# Designing a minibinder against S-adenosylmethionine decarboxylase proenzyme

The target is S-adenosylmethionine decarboxylase proenzyme from a marine sediment metagenome.

Target sequence: MAILIIGGKARRNKEVLHDHDVLREWMPELCRLIGMKPVGDVHIQPYGHWEGGAPSAVQFVEESAILIHTYPERDYIEFVLHSCKAIPGEGPEGGPVTDAIVAQLALDVRERHYLGSFNWRTLSQ

Starting binder sequence: MTIEEAYEKAIPIMADYRKATKEEVLPVYEAVKEYVEKNPDDERAKGYLKNLEMILERAEEAEARQ

This is the structural model for those sequences.
């Protein structure tokens, strides 16, 4: 099991921060790019006073989920990536998943937290 | 091409991957694939290879539609 948390300011493709149709199309594409197969539809929950509501979105992937929370008025986005397995190629100092997210948004990363891989069934053995 | 040069070239490809052409992606993909074949324990490189495989597949599909 691994968890990756990334927060930062988007400097390009900022439509994904507030345009629900753009975000709904983009999230499964991002999942495929980073090697996490999307399962089912994106669920978007609008919130706040942004025009049409700022999206809080969840995309389920095989044995995992990816959550996005946006603050379009600040160009800010938060990702929470959870995998029951390792996140492909990702580690404490970065990896291709972080790099893909950064590249997609030209992200000015303000927070990154990585919790390493562990297996609940073998943790105490 | 070194693996570090391949990573540097992969970043702009991933940034706008839907517009990436086969000509742009293929040399980077092959460089990373060759590196992974020689370094099968390098999990970071395998992750990059997985990203590039998806992008190359999309680029090949886009070319076929033309």
């Amino acid at each position: 099991m691994a968890i990756l948390i990334i927060g930062g300011k988007a400097r390009r493709n900022k439509e994904v921060l507030h345009d629900h149709d753009v975000l709904r199309e983009w999230m499964p594409e991002l999942c495929r790019l980073i090697g996490m197969k999307p399962v089912g539809d994106v669920h978007i929950q609008p919130y706040g006073h942004w025009e049409g509501g700022a999206p809080s979105a969840v995309q389920f992937v095989e044995e995992s989920a990816i959550l996005i929370h946006t603050y379009p008025e600040r160009d800010y986005i938060e990702f929470v990536l959870h995998s029951c397995k390792a996140i492909p190629g990702e580690g404490p100092e970065g990896g291709p998943v972080t790099d893909a997210i950064v590249a997609q948004l030209a992200l000015d990363v303000r927070e990154r937290h990585y919790l390493g891989s562990f297996n609940w069934r073998t943790l105490s053995q | 091409m070194t693996i570090e040069e391949a990573y540097e070239k992969a970043i702009p490809i991933m940034a706008d991957y839907r517009k990436a052409t086969k000509e742009e992606v293929l040399p980077v993909y092959e460089a990373v694939k060759e590196y992974v074949e020689k370094n099968p324990d390098d999990e970071r490189a395998k992750g990059y290879l997985k990203n590039l495989e998806m992008i190359l597949e999309r680029a090949e599909e886009a070319e076929a539609r033309q």

All structures and binding outcomes here are computed predictions, and none has been tested by experiment.

## Round 1: I11→Q + M14→V

With I11→Q + M14→V, computed binding goes down from the starting design. Both positions lie in the binder's first helix, where I11 rests against target D99, and M14 contacts target L33, D99 and A100 and makes a backbone hydrogen bond with Q104.

The variant has no reliable docked structure, so its contacts are unknown. Polar glutamine and short valine may both cover this patch less well, but their effects cannot be separated. The starting design stays.

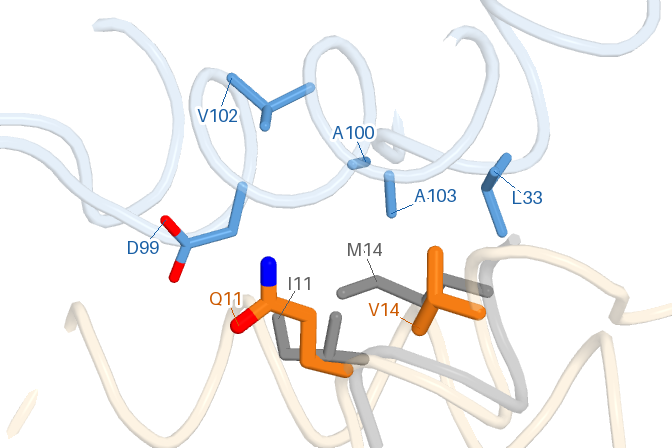
Binder mutations I11→Q + M14→V near target L33, D99, A100 and A103, with old side chains in gray, new ones in orange and target residues in blue. In every panel, a dashed line is a polar contact in that particular model; only those that persist from model to model count as bonds in the text.

## Round 2: M14→Y + R44→E

M14→Y + R44→E lowers computed binding, and the model cannot place the binder with confidence. In the starting design, R44 of the binder's third helix lies against target G95 and forms a salt bridge with D99.

Glutamate would put a negative charge near that aspartate, while tyrosine asks a rigid ring to fit where a flexible methionine sits. Either could be responsible, and neither is kept.

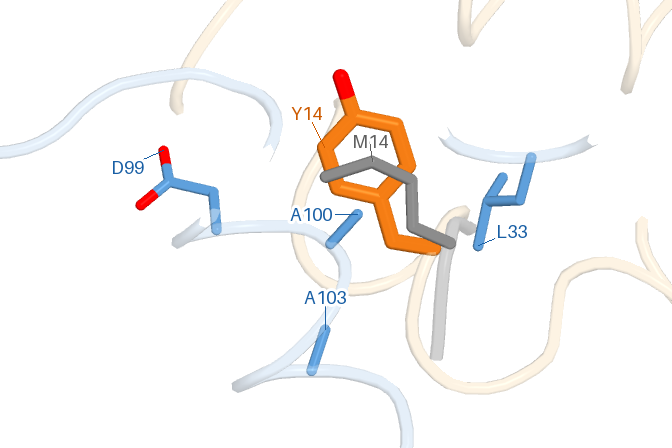
M14→Y on the binder, shown with target L33, D99, A100 and A103.

## Round 3: M54→F

Computed binding goes up with M54→F. This third-helix position contacts target R32 and L33 both before and after the mutation. A flat aromatic ring probably covers the leucine and the hydrocarbon stretch of the arginine better than methionine does.

The gain comes even though binder R44 loses its salt bridge with target D99 and binder Y48 stops pressing against that residue, which suggests those contacts are dispensable. F54 is carried forward.

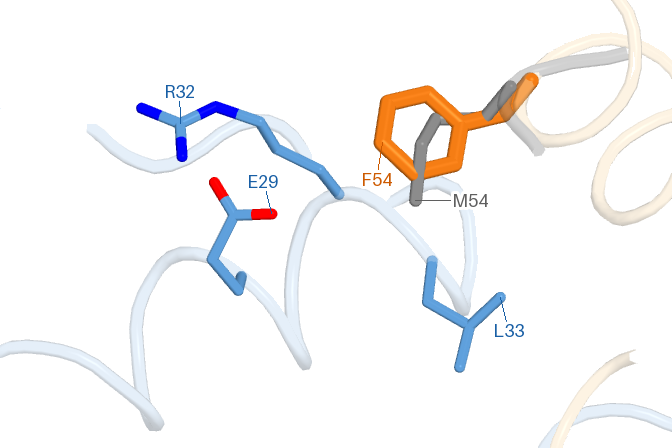
M54→F on the binder, beside target E29, R32 and L33.

## Round 4: M14→L

M14→L takes computed binding down relative to the best design so far. In that design, binder M14 touches target D99 and A100. Leucine keeps the A100 contact and the backbone hydrogen bond with Q104 but no longer reaches D99. Elsewhere, binder N51 loses its hydrogen bond to the backbone of target P96.

Since leucine is also hydrophobic, the likely issue is shape: methionine is longer and unbranched. M14 stays.

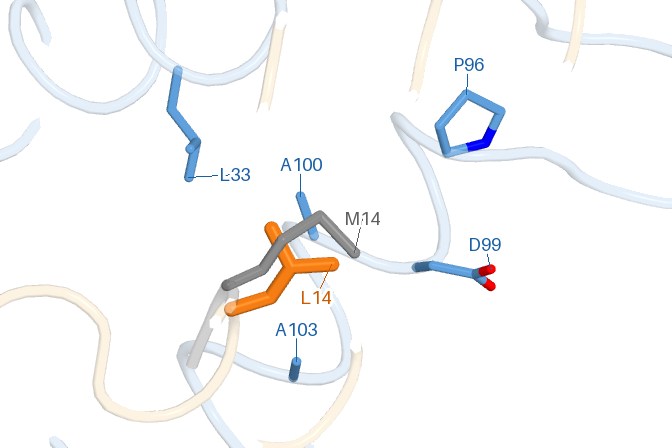
M14→L on the binder, with target L33, P96, D99, A100 and A103.

## Round 5: Y48→E + F54→A

Y48→E + F54→A brings a large drop in computed binding and leaves no trustworthy model of the complex. Before the change, Y48 in the binder's third helix lies against target P96 and hydrogen-bonds to D99, while F54 covers target R32 and L33.

The pair removes both aromatic rings and adds a negative charge near D99. Lost nonpolar contact and charge repulsion are plausible causes, though the share of each mutation is unknown. Both are discarded.

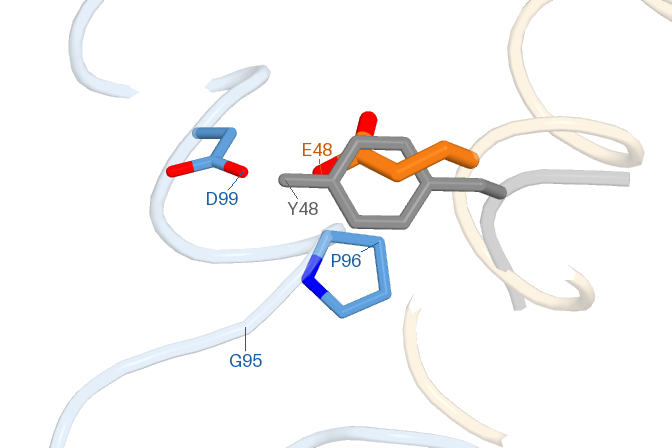
Y48→E on the binder, next to target G95, P96 and D99.

## Round 6: N51→Q

After N51→Q, computed binding goes up sharply. N51, in the binder's third helix, offers a hydrogen bond to the backbone of target P96. Glutamine keeps that bond and also settles against target L33, I34 and P96.

Its extra methylene appears to let it fill a nonpolar site while its amide still finds a polar partner. A salt bridge between binder R18 and target E25 disappears without cancelling the gain. Q51 joins F54 in the best design so far.

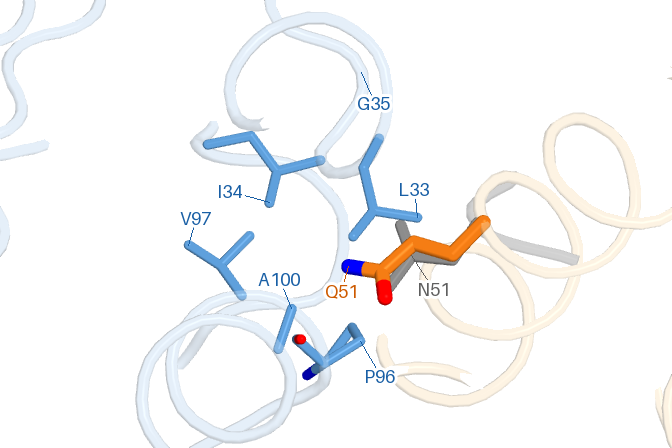
N51→Q on the binder, among target L33, I34, G35, P96, V97 and A100.

## Round 7: K50→Q + Q51→E

K50→Q + Q51→E leaves computed binding about level. Binder K50 lies against G35 in a target loop, and glutamine in its place hydrogen-bonds to the backbone of target L33 and G35. E51 still contacts target L33, I34 and P96 but loses the bond to the P96 backbone, as expected for a carboxylate that cannot donate to a carbonyl.

A gain at position 50 may offset a loss at 51, or both effects may be small. The pair is not adopted.

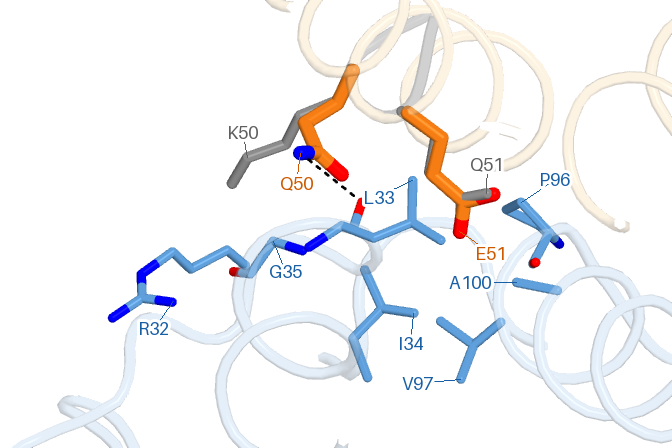
K50→Q + Q51→E on the binder, with target R32, L33, I34, G35 and P96.

## Round 8: E43→Q + R58→M

Computed binding holds steady with E43→Q + R58→M. Position 43, in the binder's third helix, only grazes target G89 as either residue. Further along that helix, R58 forms a salt bridge with target E29, whereas methionine makes no lasting contact.

Binder R18 now pairs with E29, which may make up for the lost bridge. The best design so far is unchanged.

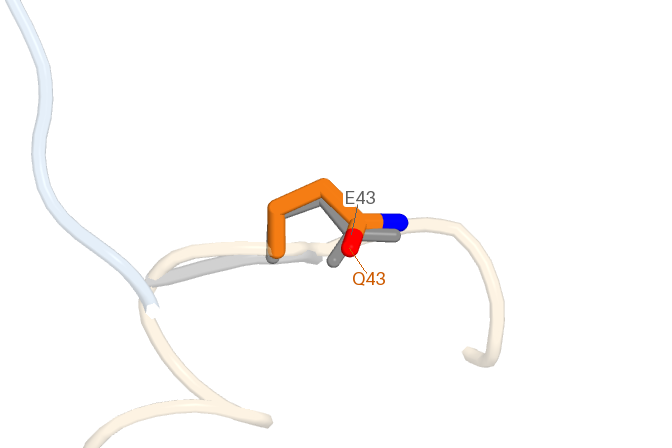
E43→Q on the binder, with no target residue near enough to be drawn.

## Round 9: I55→V

I55→V sends computed binding down. I55, in the binder's third helix, sits against target L33, and valine, one carbon shorter, only brushes it. The first helix is affected too: binder I11 loses target D99, and binder M14 loses D99 and A100.

The full isoleucine side chain seems to help seat the binder, with effects beyond its own contact. I55 is retained.

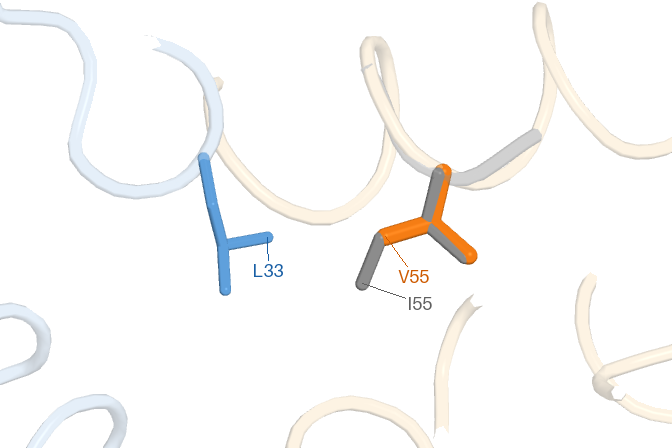
I55→V on the binder, facing target L33.

## Round 10: R58→M

R58→M alone makes little difference to computed binding. As in round 8, methionine has no stable contact with the target, and binder R18 takes over the salt bridge to target E29.

R58 therefore looks replaceable, at least when another arginine can step in. The similar outcomes of the two rounds also suggest that E43→Q does little. R58 remains.

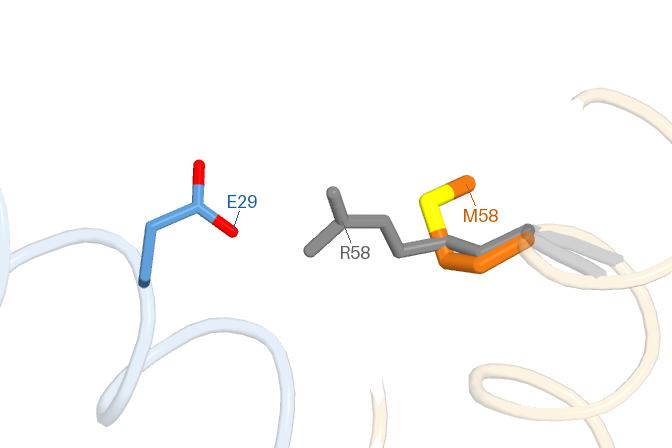
R58→M on the binder, near target E29.

## Round 11: Q51→F

Computed binding falls steeply with Q51→F. Phenylalanine keeps the contacts with target L33, I34 and P96 and adds V97, but cannot hydrogen-bond to the P96 backbone. Binder Y17 gains a hydrogen bond to the backbone of target E29, and binder R44 regains its salt bridge with D99.

These added contacts do not explain the fall. The missing bond may contribute, but E51 also lacks it in round 7, so the ring's bulk is a likely further problem. Q51 stays.

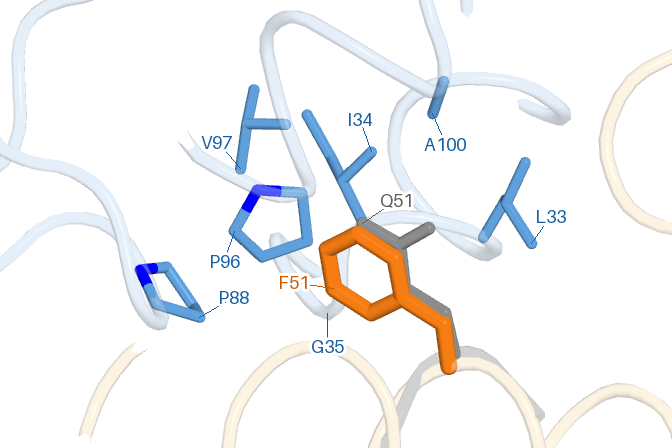
Q51→F on the binder, among target L33, I34, P88, P96, V97 and A100.

## Round 12: A15→V + Q51→E

For A15→V + Q51→E, computed binding goes down by a wide margin. A15, in the binder's first helix, touches target A103 and makes a backbone hydrogen bond with target R12, and valine preserves both. E51 again keeps its nonpolar contacts without the P96 hydrogen bond, and binder M14 loses its backbone bond with target Q104.

Because Q51→E is tolerated in round 7, crowding by valine is a reasonable suspect. However, E51 also lacks the possible help of Q50 here, so the cause stays open. Neither mutation is kept.

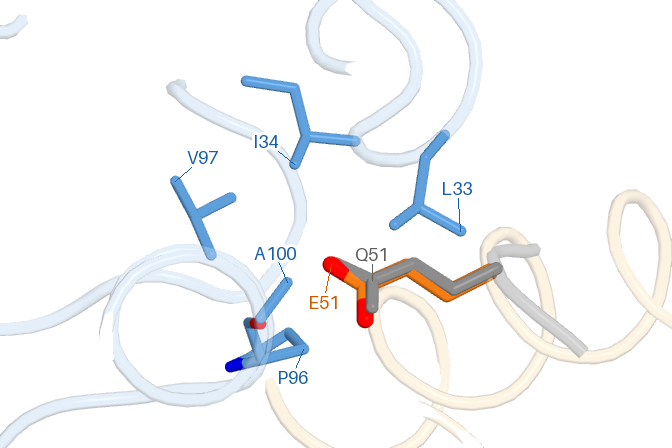
Q51→E on the binder, with target L33, I34, P96, V97 and A100.

## Round 13: A15→Q + I55→M

A15→Q + I55→M cuts computed binding heavily. Binder Q15 still touches target A103, but the backbone hydrogen bond with target R12 is gone. Binder M55 contacts target L33, as isoleucine does.

The longer residue at 15 may hinder close approach of the backbone, although a poorer fit of methionine at 55 cannot be excluded. A15 and I55 both stay.

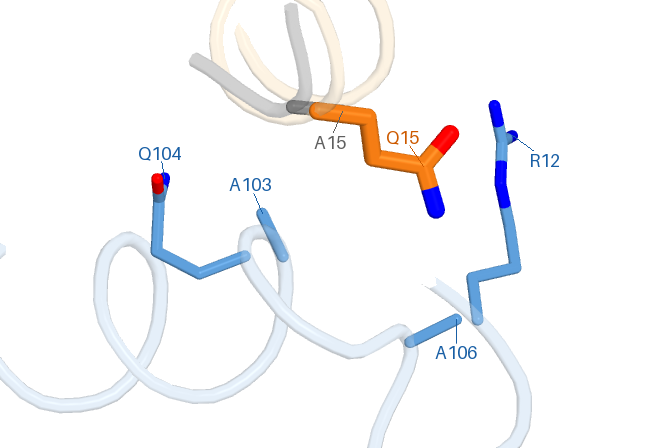
A15→Q on the binder, beside target R12, A103, Q104 and A106.

## Round 14: I11→V + M14→I

Under I11→V + M14→I, computed binding declines. Binder V11 loses target D99 and makes only slight contact with A103. Binder I14 keeps target A100 and the backbone bond with Q104 but misses D99, just as leucine does. Binder Q51 also loses target I34, while R44 recovers its salt bridge with D99.

Shorter side chains probably leave this target helix less well covered, and the salt bridge does not compensate. The pair is dropped.

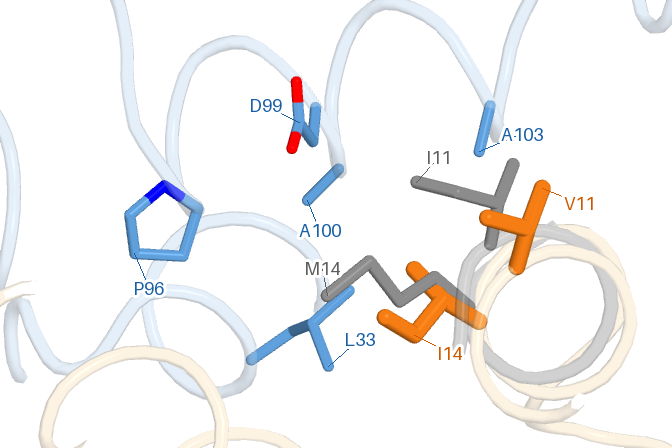
I11→V + M14→I on the binder, with target L33, P96, D99, A100 and A103.

## Round 15: A15→L + K50→Y

A large loss of computed binding follows A15→L + K50→Y. Binder L15 only skims target R12, A103 and Q104, without the backbone hydrogen bond to R12. Binder Y50 contacts target I34 as well as G35, while neighboring Q51 loses I34.

Every larger residue tried at 15 accompanies a steep drop, which suggests limited room, though each comes with a second mutation. Here tyrosine may also be displacing Q51. Neither change goes forward.

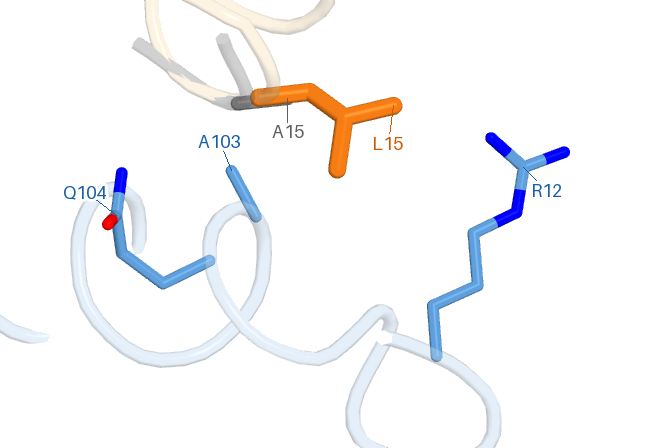
A15→L on the binder, near target R12, A103 and Q104.

## Round 16: E43→R + K50→I

E43→R + K50→I raises computed binding. Binder E43 grazes target G89, and arginine extends that light contact to A86 and E90. Isoleucine trades the firmer contact of binder K50 with target G35 for faint ones with L33, I34, G35 and P88.

Such light contacts do not clearly explain the gain. A positive charge may suit the neighborhood of E90, and isoleucine may suit the nonpolar surface, but neither is tested alone. Both enter the best design so far.

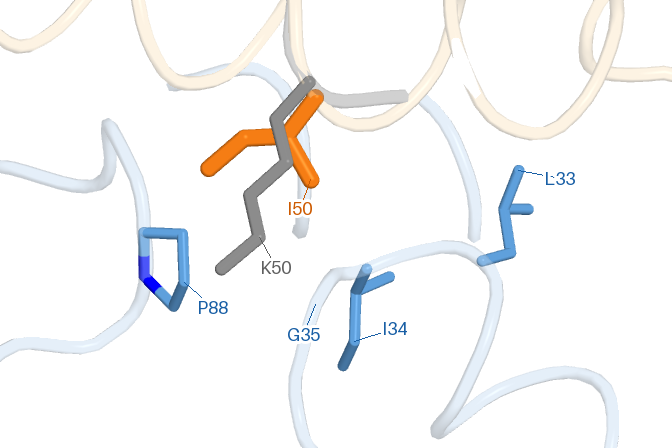
K50→I on the binder, with target L33, I34, G35 and P88.

## Round 17: G47→A + R58→S

With G47→A + R58→S, computed binding drops far below the best design so far, and no dependable binding arrangement emerges. G47, in the binder's third helix, sits just within reach of target P88, G89 and P96. Serine at 58 would give up the salt bridge with target E29.

Since R58→M is tolerated, crowding by alanine's methyl group is the likelier cause. Serine also favors helices less than methionine does, so it may contribute. Both are discarded.

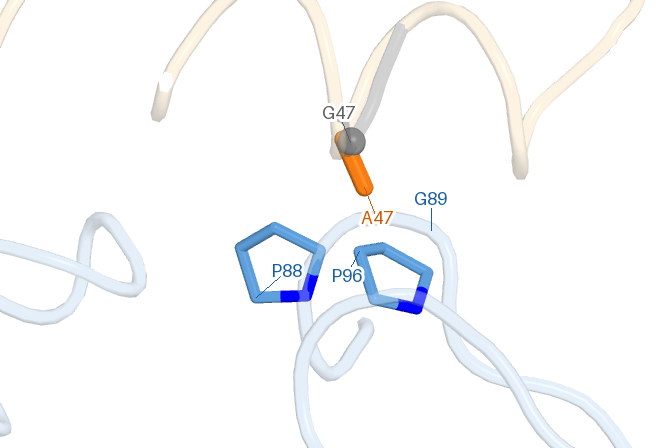
G47→A on the binder, overlaid on the earlier design's pose, with target P88, G89 and P96.

## The final design

The best design overall comes from round 16 and carries E43→R + K50→I + N51→Q + M54→F. Its interface is predicted with confidence, and its computed binding is far above that of the starting design.

Final binder sequence: MTIEEAYEKAIPIMADYRKATKEEVLPVYEAVKEYVEKNPDDRRAKGYLIQLEFILERAEEAEARQ

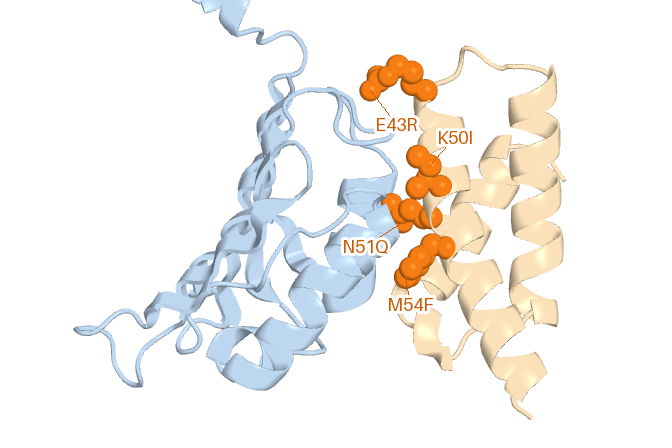
The whole final complex, with the target in pale blue, the binder in pale orange and side chains that differ from the start as orange spheres.

## What this target wants from a binder

The predictions favor close coverage of target R32, L33, I34 and P96 by the binder's third helix. Position 51 does best as glutamine, which combines nonpolar contact with a hydrogen bond to the P96 backbone. Phenylalanine suits position 54 and isoleucine suits 55. Y48 contacts target P96 and hydrogen-bonds to D99, while the untested loop residue Y17 hydrogen-bonds to target E29 and contacts L33 and Q104.

Against target D99, A100 and A103, the predictions favor the binder's original I11, long unbranched M14 and small A15. At the edge of the interface, binder R43 and I50 help as a pair. Salt bridges appear less decisive, since R58 can give way to methionine and the bridge from R44 is lost in an improved design.

The predictions argue against a bulky ring at binder position 51, a shorter residue at 55 and branched residues at 14. On the weaker evidence of paired mutations, they also discourage enlarging A15 or G47, removing the rings at 48 and 54 together, and placing acidic residues near target D99.